# Nanobody design against the Veg protein

The target is the Veg protein of Bacillota.

Target sequence: MAGKEVLATIREDLEARVGQKVRLRANRGRKKILEKTGILEKTYPNIFVIRLEESRSPERRISFSYTDVLTNTVELTIEGENGIKRLGTRG

Starting nanobody, numbered sequentially along its chain: QVQLVESGGRLVQTGGSLRLSCAASGDTFSILATGWFRQAPGKEREFVAAINIIGGYTYYADSVAGRFTISRDNAKNTVALQMNSLKPEDTAIYYCAAATGRNPEELFKYWGQGTQVTVSS

All structures and outcomes here are computed predictions, and none has been measured in the laboratory.

## CDR1 and CDR2 near the target's Asn72 and Glu75

Round 1 changes the binder's Thr34 to Val in CDR1 and Ile54 to Lys in CDR2, and the pair is predicted to improve binding. Neither residue at position 34 keeps steady contact with the target. Ile54 only grazes the target's Asn72, whereas Lys54 rests against it, and the binder's Gly55 gains a backbone hydrogen bond there. A flexible, polar side chain may suit this loop, although neither edit is tested alone. Both enter the incumbent, the best design so far.

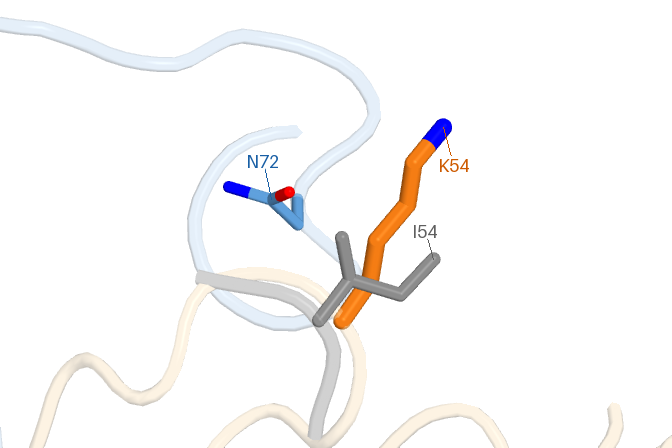
Ile54 to Lys beside the target's Asn72, with the old side chain gray, the new one orange and target residues blue. Only one of the repeated predictions is pictured each time, with dashes for its possible hydrogen bonds; a bond that most other predictions lack is treated as absent in the text.

In round 2, Leu32 to Ser in CDR1 and Tyr57 to Gly in CDR2 are disfavored by the calculation. Ser32 still meets the target's Thr71, but glycine forfeits the tyrosine's contact with the target's Glu75 and its hydrogen bond to Arg86. The newly gained Asn72 contacts also vanish, perhaps because the loop loses the ring's support. Both edits are dropped.

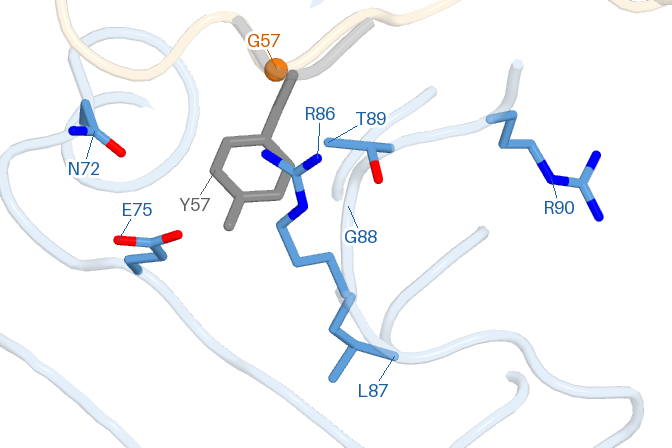
Tyr57 to Gly, with the target's Asn72, Glu75 and Arg86 to Arg90.

Round 3 takes Tyr57 to Phe, which is predicted to be harmless, though no improvement. Without a hydroxyl, the ring gives up the target's Arg86 but stays against Glu75 and reaches Gly88, Thr89 and Arg90. The hydrogen bond thus appears dispensable while the ring remains. The incumbent keeps tyrosine.

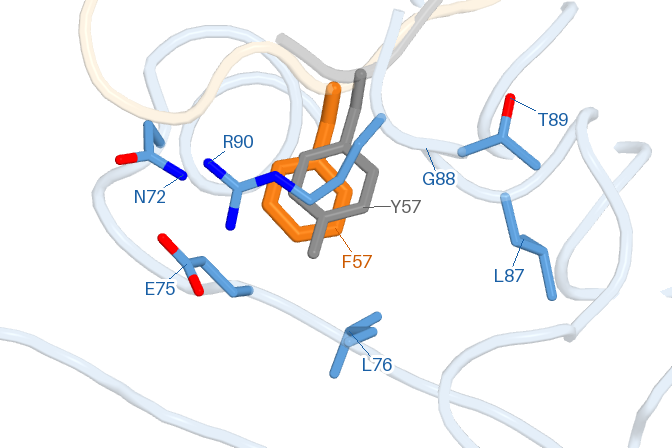
Tyr57 to Phe, with the target's Glu75 and Leu87 to Arg90.

## CDR3 and the target's helices

Round 4 combines Arg102 to Tyr and Phe108 to Val in CDR3, giving a design far less likely to bind, by the model. In the incumbent, Arg102 hydrogen-bonds to the target's Thr71 and Thr73, while Phe108 covers Ala2, Gly3 and Val6. The variant cannot be placed reliably, so whether the lost polar reach or the smaller hydrophobic surface matters more is unknown. It is discarded.

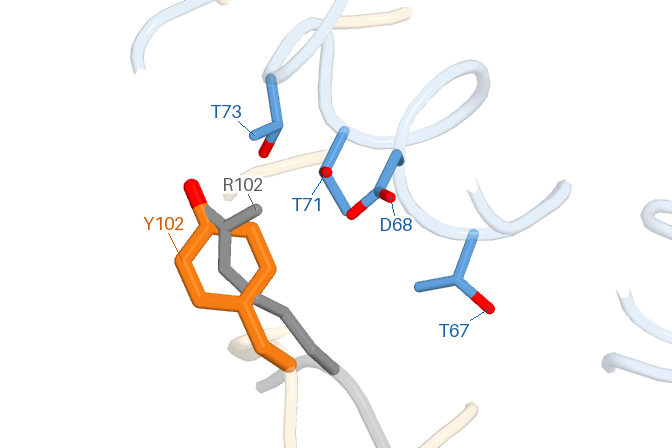
Arg102 to Tyr, laid onto the earlier pose, with the target's Thr67, Asp68, Thr71 and Thr73.

With Leu107 to Phe in CDR3, round 5 is expected to yield a much weaker binder. Leucine bridges two target helices, touching Gly3 and Leu7 on one and Leu70 on the other. Phenylalanine abandons the first helix for Thr67, Leu70 and Thr71, suggesting that the ring fits poorly between them. Leucine stays.

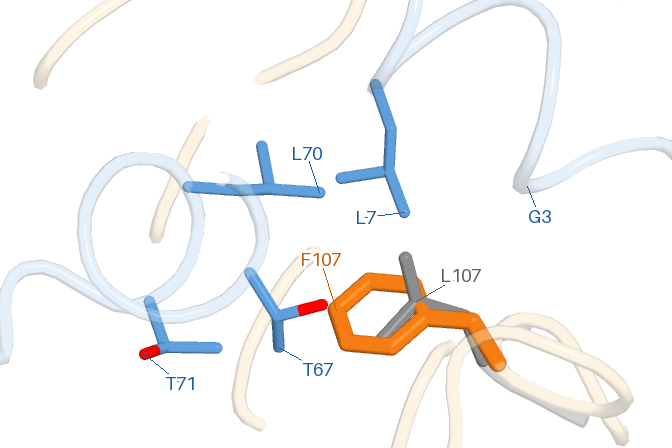
Leu107 to Phe among the target's Gly3, Leu7, Thr67, Leu70 and Thr71.

Round 6 makes two CDR3 edits, Arg102 to Lys and Pro104 to Ile, and predicted binding is about unchanged. Lysine keeps a hydrogen bond to the target's Thr73 and forms a salt bridge with Asp68, while isoleucine settles against the Leu7 that proline only brushes. Either long, positive side chain seems acceptable at position 102, but the added contacts bring no net gain, and neither edit is kept.

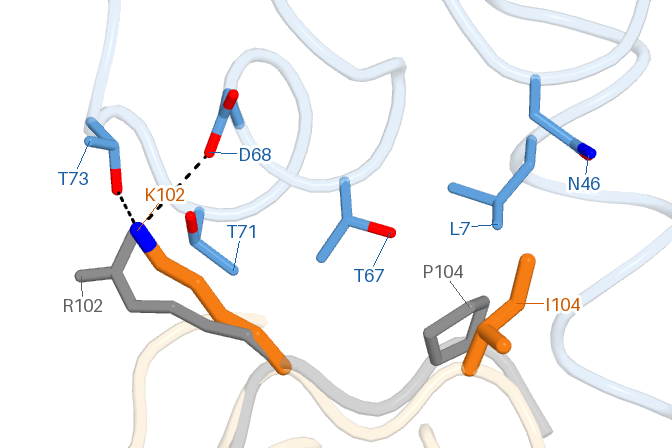
Arg102 to Lys and Pro104 to Ile, with the target's Leu7, Thr67, Asp68, Thr71 and Thr73.

## CDR2 and its surroundings

In round 7, Gly55 to Thr in CDR2 accompanies Pro104 to Ile, and the pair is predicted to impair binding severely. Ile104 again meets the target's Leu7. Thr55 touches the target's Asn72 without glycine's backbone hydrogen bond, and the binder's Asn52 loses its hold on Val69 and Asn72. Since Ile104 is tolerated in round 6, suspicion falls on threonine, which may resist a backbone shape that glycine adopts easily. The incumbent stands.

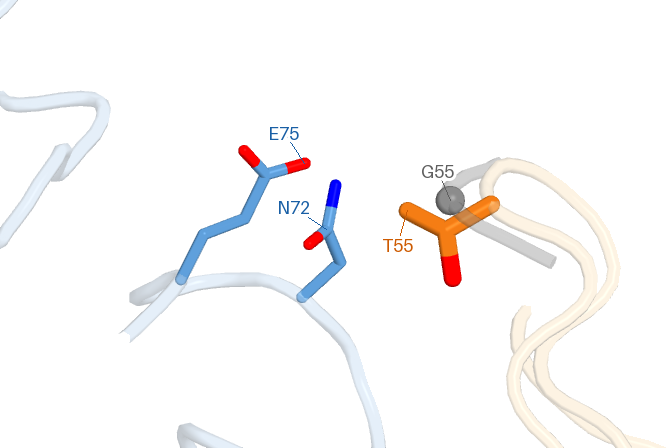
Gly55 to Thr beside the target's Asn72 and Glu75.

The calculation disfavors round 8, which changes Asn52 to Asp and Gly56 to Ser in CDR2. The asparagine amide donates hydrogen bonds to the backbone of the target's Val69 and Leu70, at the end of a helix. Charged aspartate cannot donate, and bonds to Asn72 instead. Ser56 also lacks glycine's backbone bond to the target's Gly91, so either edit could be responsible. Neither is retained.

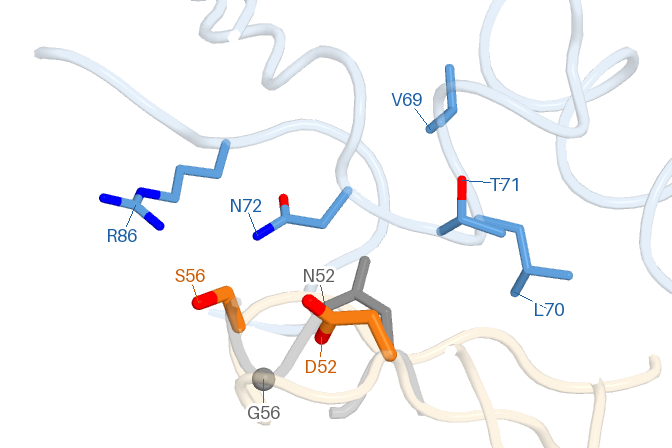
Asn52 to Asp and Gly56 to Ser, with the target's Val69 to Asn72 and Arg86.

Round 9 introduces Ala33 to Met in CDR1 and Gly56 to Tyr in CDR2, predicted together to be very harmful. Ala33 lies against the target's Leu70, and Gly56 pairs with the backbone of Gly91. Larger side chains may crowd such close approaches, but the model finds no dependable arrangement to confirm this. Both are rejected.

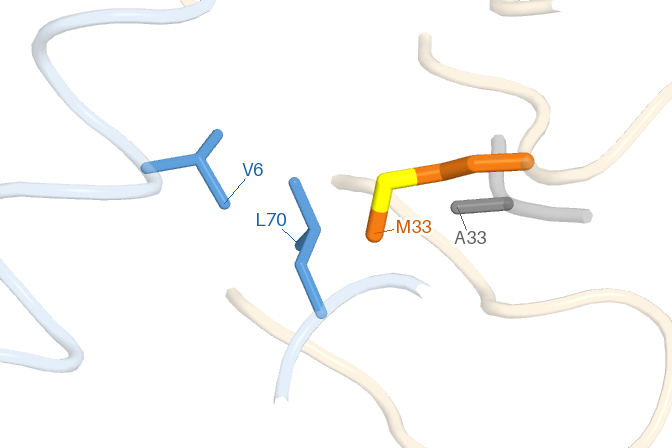
Ala33 to Met near the target's Val6 and Leu70.

Round 10 pairs Tyr57 to Phe with Thr58 to Ser in CDR2, and the result is more likely to bind, by the model. Phe57 lies against the target's Glu75, Arg86, Gly88 and Arg90. Ser58 preserves the hydrogen bonds to the backbone of the target's Thr89 while shedding threonine's other contacts with it. Because Phe57 alone is neutral, the gain presumably comes from serine or the combination, though the contacts do not show why. Both edits join the incumbent.

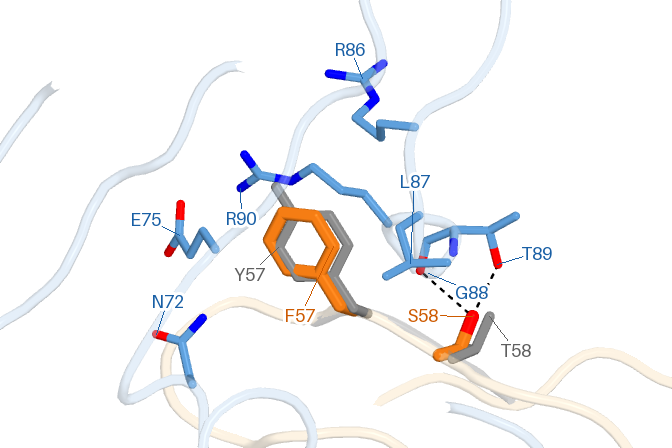
Tyr57 to Phe and Thr58 to Ser, with the target's Glu75 and Arg86 to Arg90.

In round 11, Leu32 to Ile in CDR1 and Tyr59 to Asn in CDR2 are strongly disfavored by the calculation. The binder adopts a different pose, with residue 32 moving from the target's Thr71 to Thr67. Tyr59 covers the target's Ile10, Val69 and Gly88, whereas Asn59 hydrogen-bonds to Asn72 and the Leu70 backbone. Withdrawing nonpolar cover from Ile10 may unseat the binder, though Ile32 could contribute. The pair is dropped.

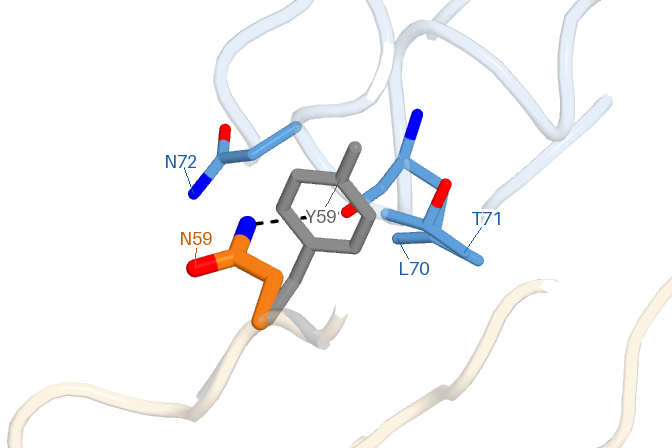
Tyr59 to Asn, with the old binder laid onto the new pose, beside the target's Leu70, Thr71 and Asn72.

Round 12 changes Ala50 to Val and Ser58 to Asp in CDR2, and a weaker binder is expected. Valine makes firmer contact with the target's Val6 than alanine does, and aspartate keeps the backbone pairing with Thr89 while touching Arg90. However, the binder's Asn52 loses its bond to Val69, and Gly55 its bond to Asn72. The added bulk may displace the loop, and the incumbent is unchanged.

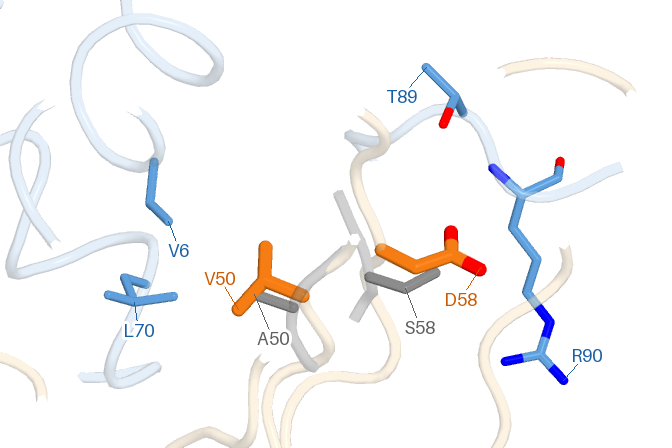
Ser58 to Asp and Ala50 to Val, with the target's Val6, Leu70, Thr89 and Arg90.

## CDR2 and CDR3 around the target's Val69 and Leu70

Asn52 to Tyr, the sole edit of round 13, is predicted to impair binding greatly. No trustworthy pose emerges. The ring is probably too large for the place where asparagine bonds to the backbone of the target's Val69 and Leu70, and asparagine is retained.

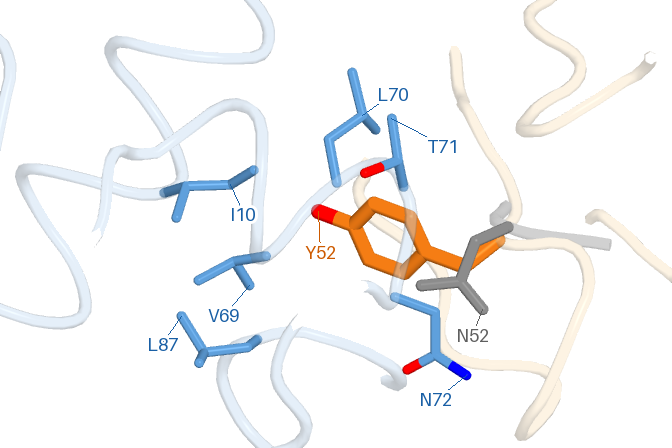
Asn52 to Tyr, with the target's Ile10, Val69 to Asn72 and Leu87.

Round 14 shortens Leu107 to Val and leaves the design less likely to bind, by the model. Valine still touches the target's Leu7 but no longer reaches Gly3 or Leu70. Considered alongside phenylalanine, this suggests that leucine has the length and shape to span both helices, and it stays.

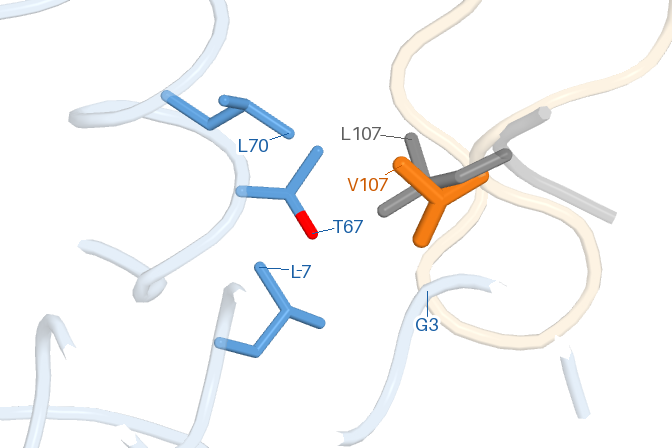
Leu107 to Val among the target's Gly3, Leu7, Thr67 and Leu70.

For round 15, Asn52 to Lys is combined with Thr100 to Leu in CDR3, and the expected binder is far weaker. Its placement is again unresolved. Thr100 has no lasting target contact, so the likelier cause is that long, charged lysine cannot reproduce asparagine's close fit against the target's backbone, although the edits are not separated. Neither is kept.

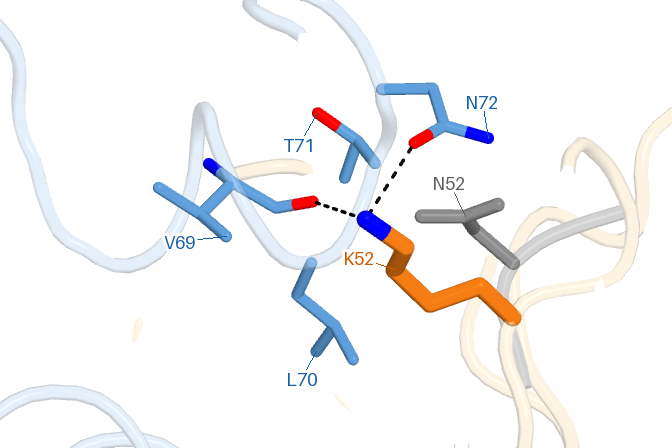
Asn52 to Lys beside the target's Val69 to Asn72.

Round 16 tests Gly55 to Gln, which is predicted to be very harmful. Glutamine leans on the target's Asn72, but glycine's backbone bonds to Asn72 and Arg90 disappear, as does the bond from the binder's Asn52 to Val69. The resemblance to round 7 suggests that a side chain here distorts the loop. Glycine remains.

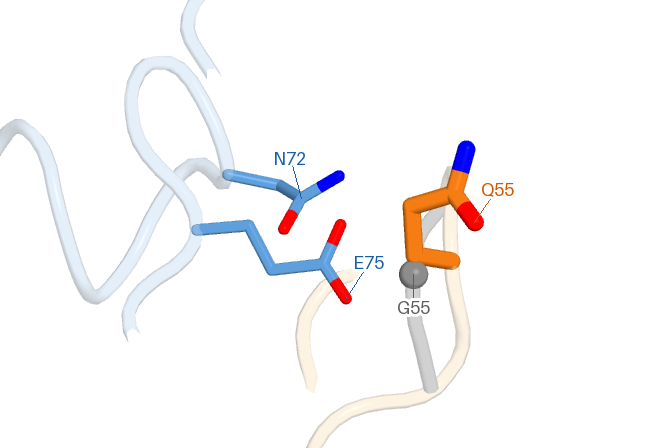
Gly55 to Gln beside the target's Asn72 and Glu75.

## The target's N-terminal helix and nearby residues

In round 17, Phe57 to Tyr and Phe108 to Thr are predicted to impair binding. Tyrosine recovers its hydrogen bond to the target's Arg86. Phe108 covers the target's Ala2, Gly3, Val6 and Leu70, whereas small, polar threonine only skims Ala2 and Gly3. Given the earlier equivalence of the two rings at position 57, this lost hydrophobic cover is the more plausible cause. Both edits are discarded.

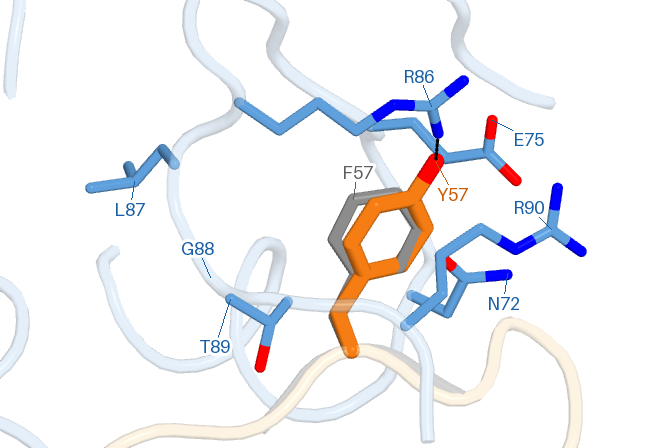
Phe57 to Tyr, with the target's Glu75 and Arg86 to Arg90.

Round 18 changes Tyr59 to Ile and is favored by the calculation. Tyrosine spreads across the target's Ile10, Val69 and Gly88, while isoleucine sits along the helix at Thr9, Ile10 and Asp13. The binder's Phe57 leaves Glu75 and Arg86 for the nonpolar Ile10 and Val69. The compact side chain apparently makes room for that ring, outweighing the loss of Gly55's bond to Asn72. Ile59 enters the incumbent.

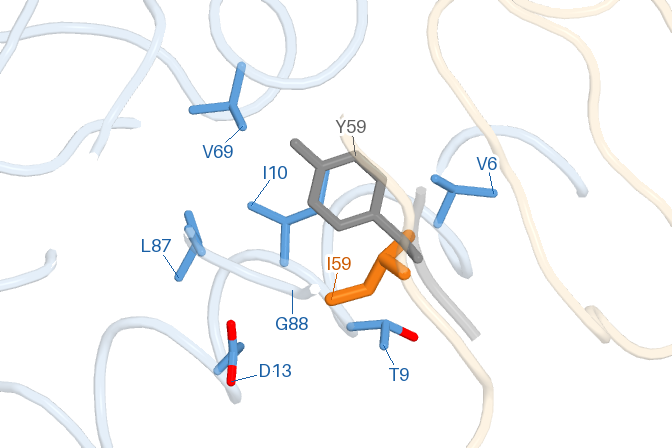
Tyr59 to Ile, with the target's Thr9, Ile10, Asp13, Val69 and Gly88.

With Asn52 to Val, round 19 is much less likely to bind, by the model. Valine touches the target's Leu70 and Asn72, but its side chain cannot hydrogen-bond to the backbone of Val69 or Leu70. Similar size evidently does not replace the amide, and the edit is rejected.

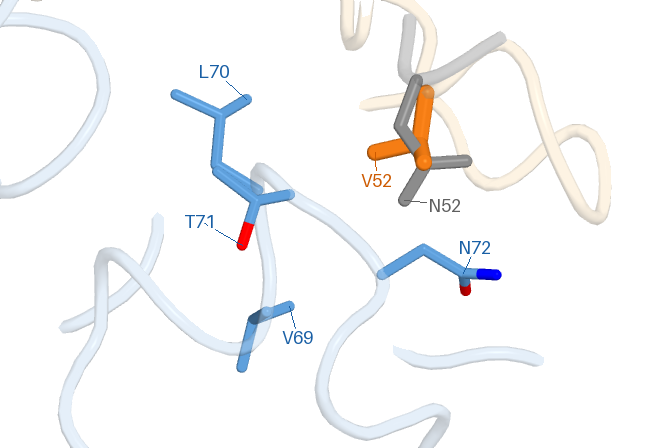
Asn52 to Val beside the target's Val69 to Asn72.

## What the target wants from a binder

The best design is that of round 18, carrying Val34, Lys54, Phe57, Ser58 and Ile59, and it is expected to be a far stronger binder than the start.

Final sequence: QVQLVESGGRLVQTGGSLRLSCAASGDTFSILAVGWFRQAPGKEREFVAAINIKGGFSIYADSVAGRFTISRDNAKNTVALQMNSLKPEDTAIYYCAAATGRNPEELFKYWGQGTQVTVSS

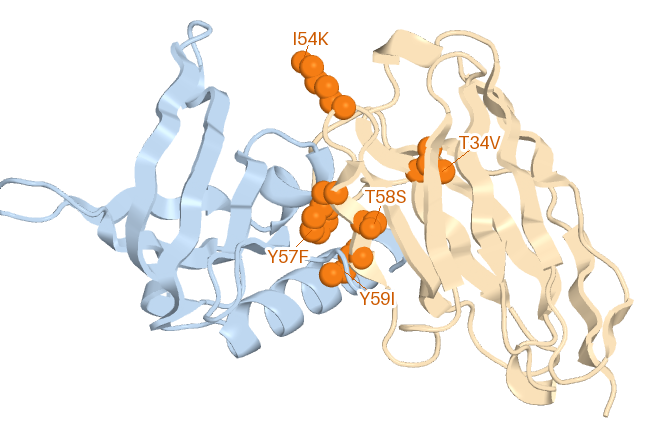
The final complex, with the target pale blue, the binder pale orange and side chains that differ from the start as orange spheres.

The predictions favor hydrophobic cover over the target's N-terminal helix and neighboring Val69 and Leu70. The binder supplies it through leucine at 107, a ring at 108, and compact isoleucine at 59 beside Phe57, supported by the unedited framework residues Phe37, Phe47 and Trp111. At the polar edge, they favor asparagine at 52 for the target's backbone and glycine at 55, with Lys54 against the target's Asn72 and a long, positive side chain at 102 reaching Thr73.

The calculation argues against replacing Asn52 or Gly55 and against resizing Leu107. Less certainly, since the evidence comes from paired edits, it disfavors shrinking the rings at 57 and 108, putting a small polar residue at 59, and adding bulk at 33, 50 or 56.